Engineer: The target is the RNA polymerase sigma factor SigS from Cytophagales.

Target sequence: MSVSKNKGKGLSDEECWQRCCQGDEKAFFYIHERYRVQLFGIAYAMTKKEDVAQDILQEVFVKIHQKSKENYQVQSIKGLLIDMTKKLSLNAISKAKREQEVFAEYKQGQKNVAVNDGAYNIKKKEFFGRLKKVLSPTQLRILNQKQLGYSQKEMAEKNNSKVTTVKTHLRDAKKNIKDIKKEIF

Starting minibinder: MAEELYRAALRVAPYSPNLAKLVMKLANVLMDGKRRPKKLYIGGREVTPEEYRAEFERRVERLEKKYAGDPEAMKAIEQVKREFEKAMREVEA

Analyst: All structures and outcomes here are computed rather than measured, with each effect drawn from a comparison of modelled interfaces.

Engineer: What do R11→H in the binder's first helix and K21→N in its second do together?

Analyst: They are predicted to weaken binding greatly. R11 formed a salt bridge with target E25, while K21 formed one with target E59 and lay against Q58 and V62. The variant has no reliable docking position. Losing two positive charges opposite acidic residues is a plausible cause, but their effects cannot be separated.

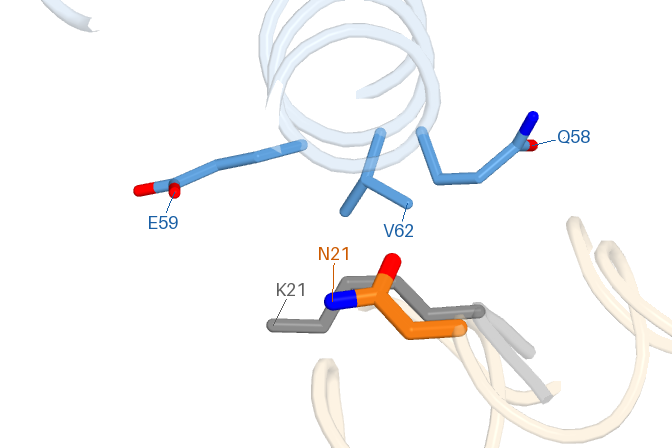
K21→N beside target Q58, E59 and V62, with the old side chain gray, the new one orange and target residues blue. Only one of the repeated predictions is pictured each time, with dashes for its possible hydrogen bonds; only those that persist from model to model count as bonds in the text.

Engineer: And L10→K, in the first helix?

Analyst: It is predicted to be highly damaging. L10 rested against target E25, F28 and H65, and with lysine the model cannot place the binder confidently. Although E25 is acidic, this spot probably needs a nonpolar side chain against the F28 ring.

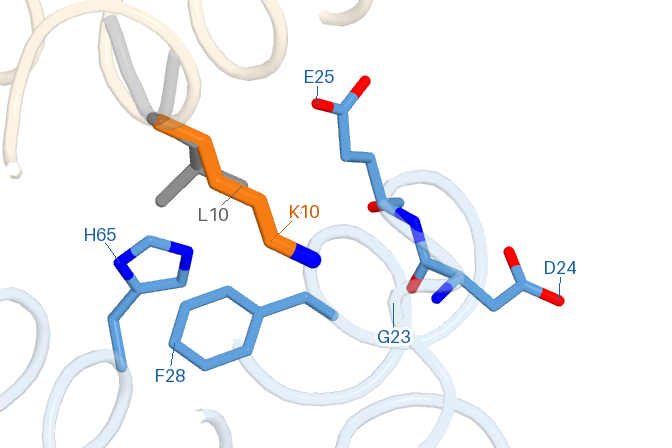
L10→K, overlaid on the earlier design's pose, near target E25, F28 and H65.

Engineer: What about A2→R, at the start of that helix?

Analyst: The variant is far less likely to bind, by the model. A2 only grazed target F29, and arginine makes no consistent contact. Binder E3 also loses its packing against target K26, as do R7 and L10 against target E25. The helix may sit differently, though the contacts do not show why.

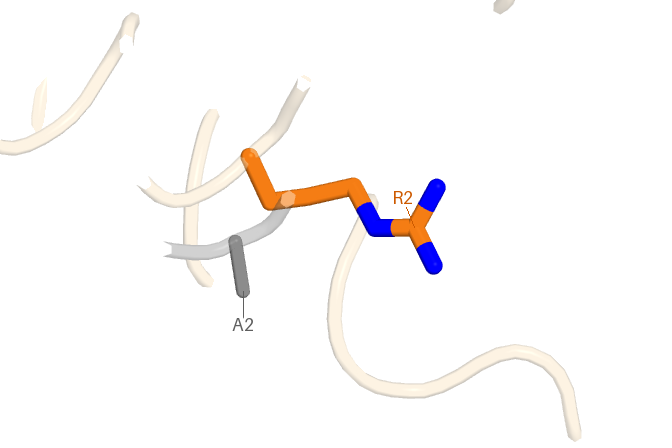
A2→R, with no target residue near enough to draw.

Engineer: How do M24→V in the second helix and Y41→R in a loop fare?

Analyst: The pair is predicted to be strongly deleterious. M24 packed against target Q58 and V62, and Y41 brushed target D51. Now no dependable complex emerges. Valine is shorter and less suited to helices, but the arginine could also be responsible.

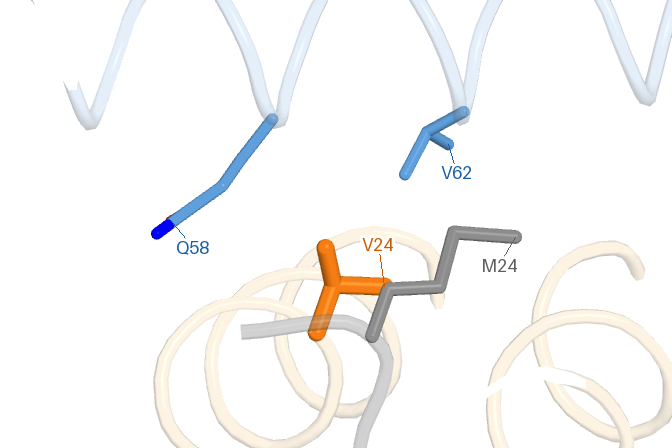
M24→V near target Q58 and V62.

Engineer: What does E3→K do in the first helix?

Analyst: It is predicted to be very harmful. E3 lay against target K26 and F29, and the variant's placement is uncertain. Reversing the charge beside K26 may introduce repulsion.

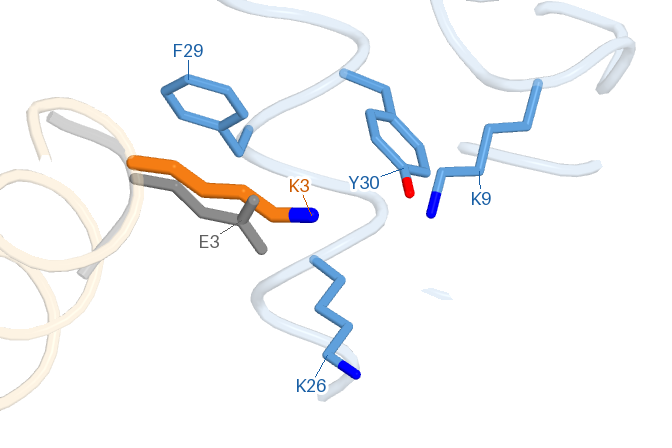
E3→K near target K9, K26, F29 and Y30.

Engineer: And Y6→K, one turn along?

Analyst: Predicted binding weakens sharply. Y6 nestled among target F28, F29 and H32, and without it the model settles on no convincing arrangement. That ring-lined patch probably favors a broad aromatic surface over a flexible, charged chain.

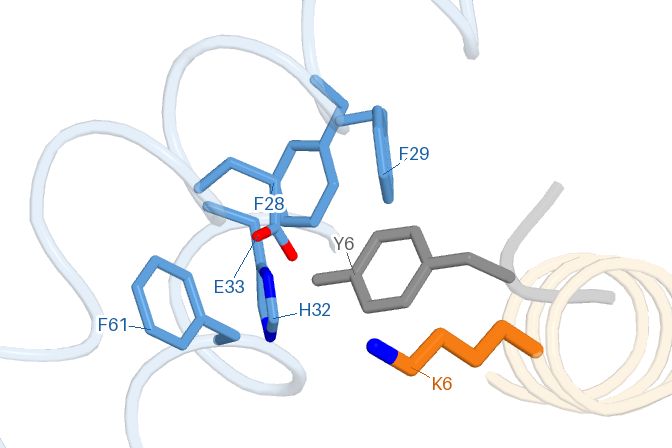
Y6→K among target F28, F29, H32 and F61.

Engineer: What comes of K21→R with Y41→K?

Analyst: Together they are predicted to be highly deleterious. R21 still touches target Q58 and E59, but lacks lysine's salt bridge to E59 and its contact with V62. Binder residue 41 swaps a glancing contact with target D51 for one with E50. Keeping a charge evidently need not keep its pairing, though either replacement could explain the decline.

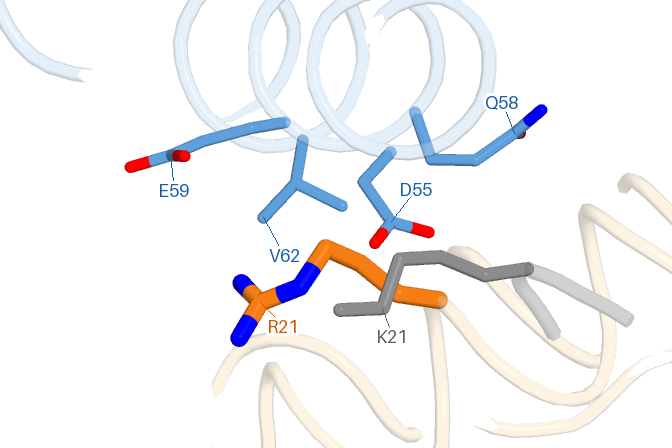
K21→R near target D55, Q58, E59 and V62.

Engineer: What about K25→L, in the second helix?

Analyst: It is predicted to strengthen binding, and this becomes the best design so far. K25 had a salt bridge with target D55, whereas leucine packs against target Q54. Binder K21 takes up the pairing with D55, and binder Y41 gains packing and a hydrogen bond with target E50. The design seems to gain nonpolar contact while D55 keeps a partner.

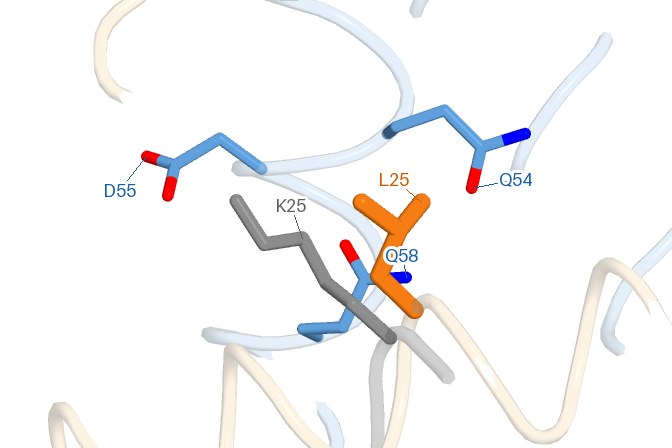
K25→L near target Q54, D55 and Q58.

Engineer: With L25 carried forward, what does E3→D do?

Analyst: It is predicted to be harmful. Aspartate keeps the contact with target F29 and forms a salt bridge with target K26. Binder K39 also pairs with target E50, but binder N28 loses its hydrogen bond to target R36. That loss, or aspartate's poorer fit in helices, may outweigh the added salt bridges.

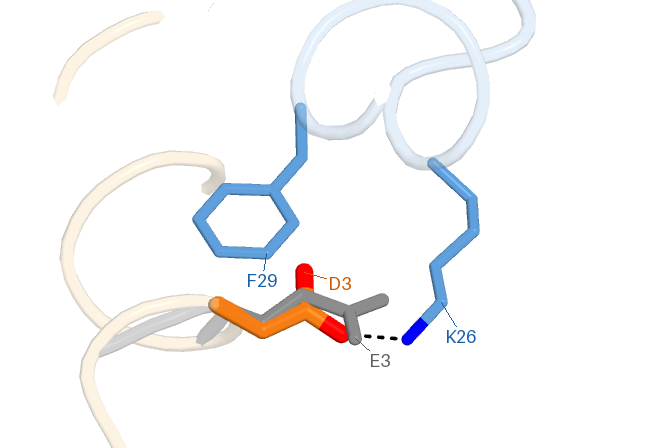
E3→D beside target K26 and F29.

Engineer: How about Y6→R with K21→W?

Analyst: By the model, this variant is much less likely to bind. It removes the ring that lay against target F28, F29 and H32, along with the lysine that bridged target D55 and E59. No trustworthy complex results. Either loss might suffice, and the first echoes Y6→K.

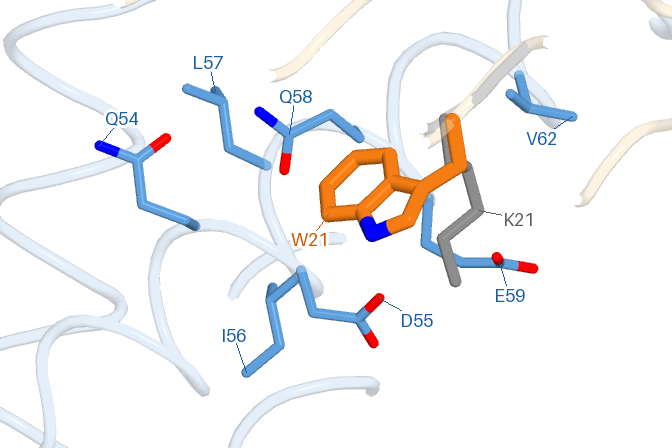
K21→W, overlaid on the earlier design's pose, near target D55, Q58, E59 and V62.

Engineer: And M31→V, in the second helix?

Analyst: That replacement is predicted to be severely damaging. M31 reached target F29, H32, E33 and R36, and its backbone made a hydrogen bond to R36. With valine, the binding position is unresolved. A short, branched side chain probably cannot cover the same surface, even though it is also nonpolar.

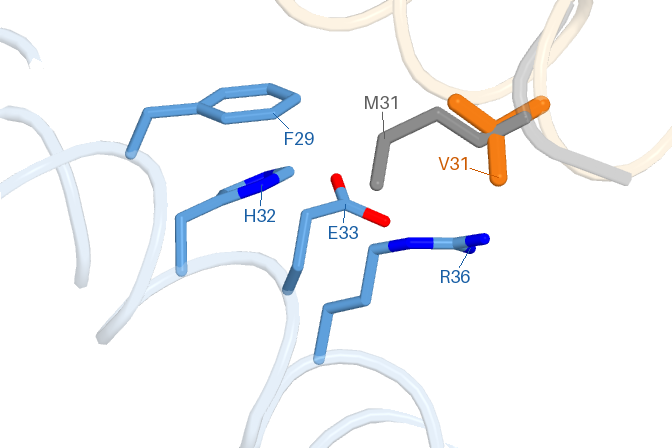
M31→V near target F29, H32, E33 and R36.

Engineer: What does R58→K do in the binder's third helix?

Analyst: It is predicted to be neutral. Neither side chain makes a lasting contact with the target, which fits the lack of effect. The best design so far keeps its arginine.

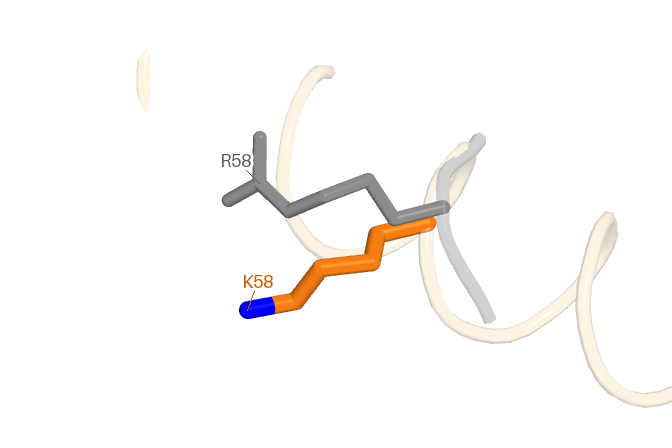
R58→K, with no target residue within drawing range.

Engineer: What about N28→Q, in the second helix?

Analyst: It is predicted to weaken binding. N28 made hydrogen bonds to target H32 and R36, whereas glutamine bonds to target Q54 and Q58. One extra carbon redirects the amide, and the original partners appear to be worth more.

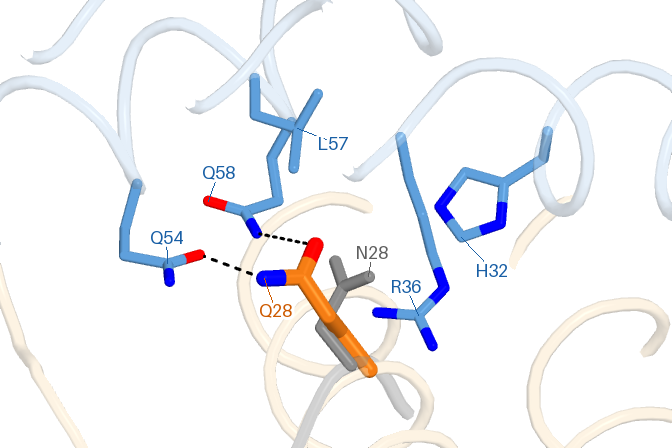
N28→Q among target H32, R36, Q54 and Q58.

Engineer: How does Y6→K fare alongside A13→M, also in the first helix?

Analyst: The combination is predicted to be very harmful. Y6 packed against target F28, F29 and H32, while A13 just skimmed target H65. The model finds no secure placement. Since Y6→K alone did the same to the starting design, this says little about methionine.

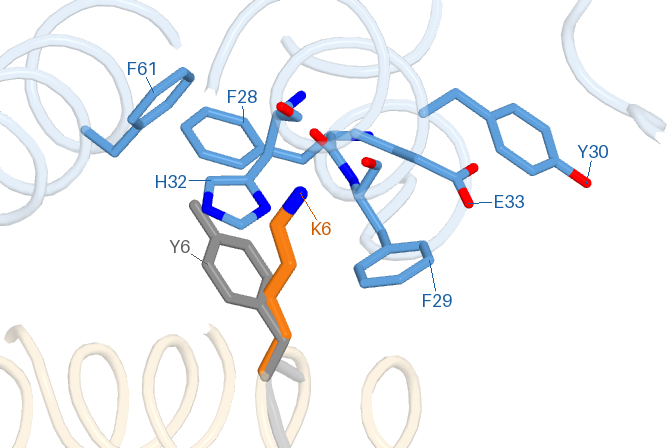
Y6→K, overlaid on the earlier design's pose, near target F28, F29, H32 and F61.

Engineer: And K21→S with D32→G, both in the second helix?

Analyst: They are predicted to weaken binding drastically. Serine cannot replace the salt bridges from K21 to target D55 and E59, nor glycine the one from D32 to target R36. The docking becomes uncertain. Glycine may also loosen the helix, and each replacement's share is unknown.

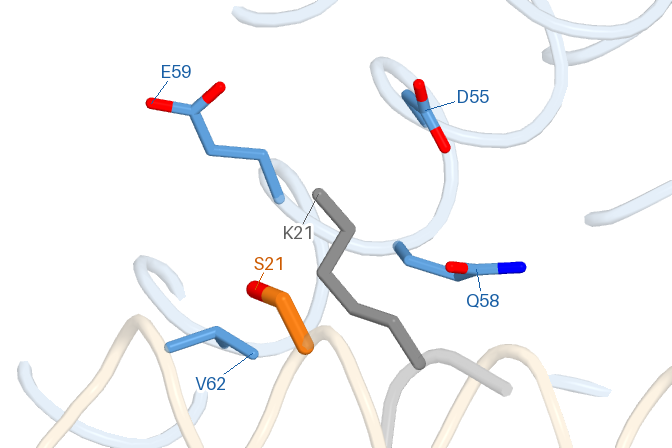
K21→S near target D55, Q58, E59 and V62.

Engineer: What happens with Y6→K and M24→V?

Analyst: The prediction is strongly deleterious. Y6 packed against target F28, F29 and H32, and M24 against target Q58 and V62, so both helices lose packing surface. No credible complex is found. The lysine could account for this, leaving valine's own effect unsettled.

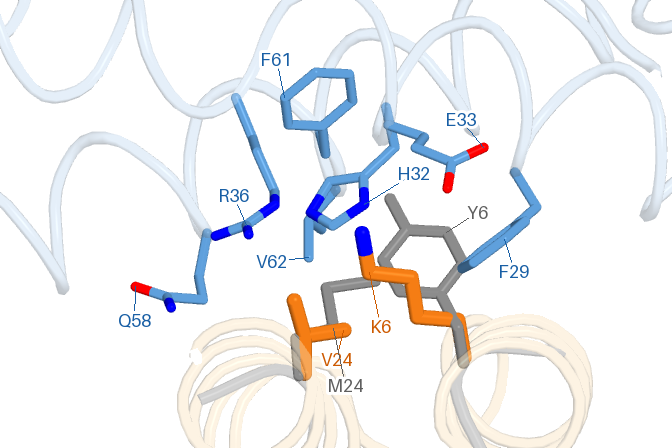
Y6→K and M24→V, overlaid on the earlier design's pose, near target F29, H32, Q58, F61 and V62.

Engineer: What about Y6→W with G44→E, in a loop?

Analyst: The pair is predicted to be beneficial and becomes the best design so far. Tryptophan keeps tyrosine's contacts with target F28, F29 and H32, reaches F61 and adds a hydrogen bond to H32. G44 only skirted target D51 and K133. Glutamate forms a salt bridge with target K49 and packs against D51, though it brings its negative charge close to those of D51 and E99.

Elsewhere, binder P14 gains contact with target H65, and binder K39 pairs with target E50. Binder M31 loses contact with target E33, and Y41 its hydrogen bond to E50. A larger ring plausibly suits the aromatic patch, but neither replacement can be credited alone.

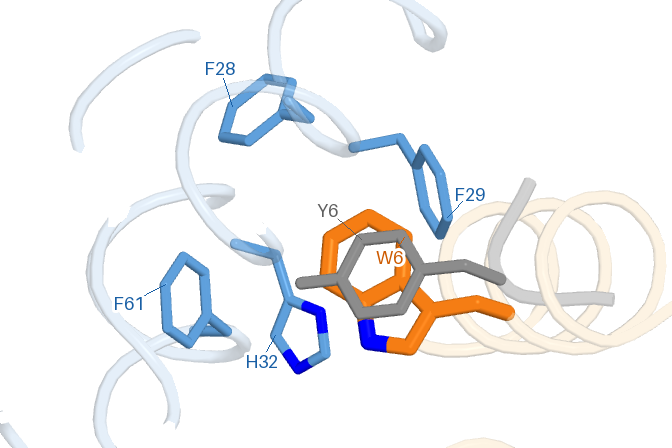
Y6→W among target F28, F29, H32 and F61.

Engineer: Which design comes out best overall?

Analyst: The one carrying K25→L, Y6→W and G44→E. It is predicted to bind better than the start, with a confidently modelled interface.

Final sequence: MAEELWRAALRVAPYSPNLAKLVMLLANVLMDGKRRPKKLYIGEREVTPEEYRAEFERRVERLEKKYAGDPEAMKAIEQVKREFEKAMREVEA

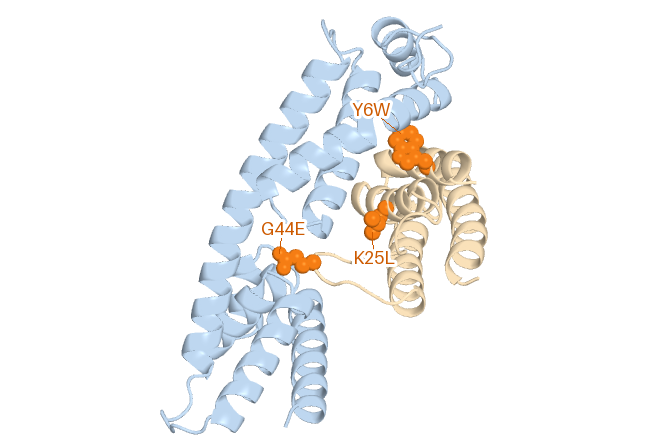
The final complex, with the target pale blue, the binder pale orange and side chains that differ from the start as orange spheres.

Engineer: What does this target want from a binder?

Analyst: The predictions favor an aromatic ring at binder position 6, leucine at 10 and methionine at 31, together covering the patch around target F28, F29 and H32. They also favor glutamate at 3, leucine at 25 against target Q54, and asparagine at 28 bonding to target H32 and R36.

Around these, the best design pairs R7 and R11 with target E25, K21 with target D55 and E59, D32 with target R36, and E44 with target K49, while M24 packs against target Q58 and V62. None of those positions was changed alone, so their individual worth is less certain.

The predictions disfavor positive side chains at binder positions 2, 3, 6 and 10, shorter ones at 3 and 31, and a longer amide at 28. Fit appears to matter more than simply adding salt bridges.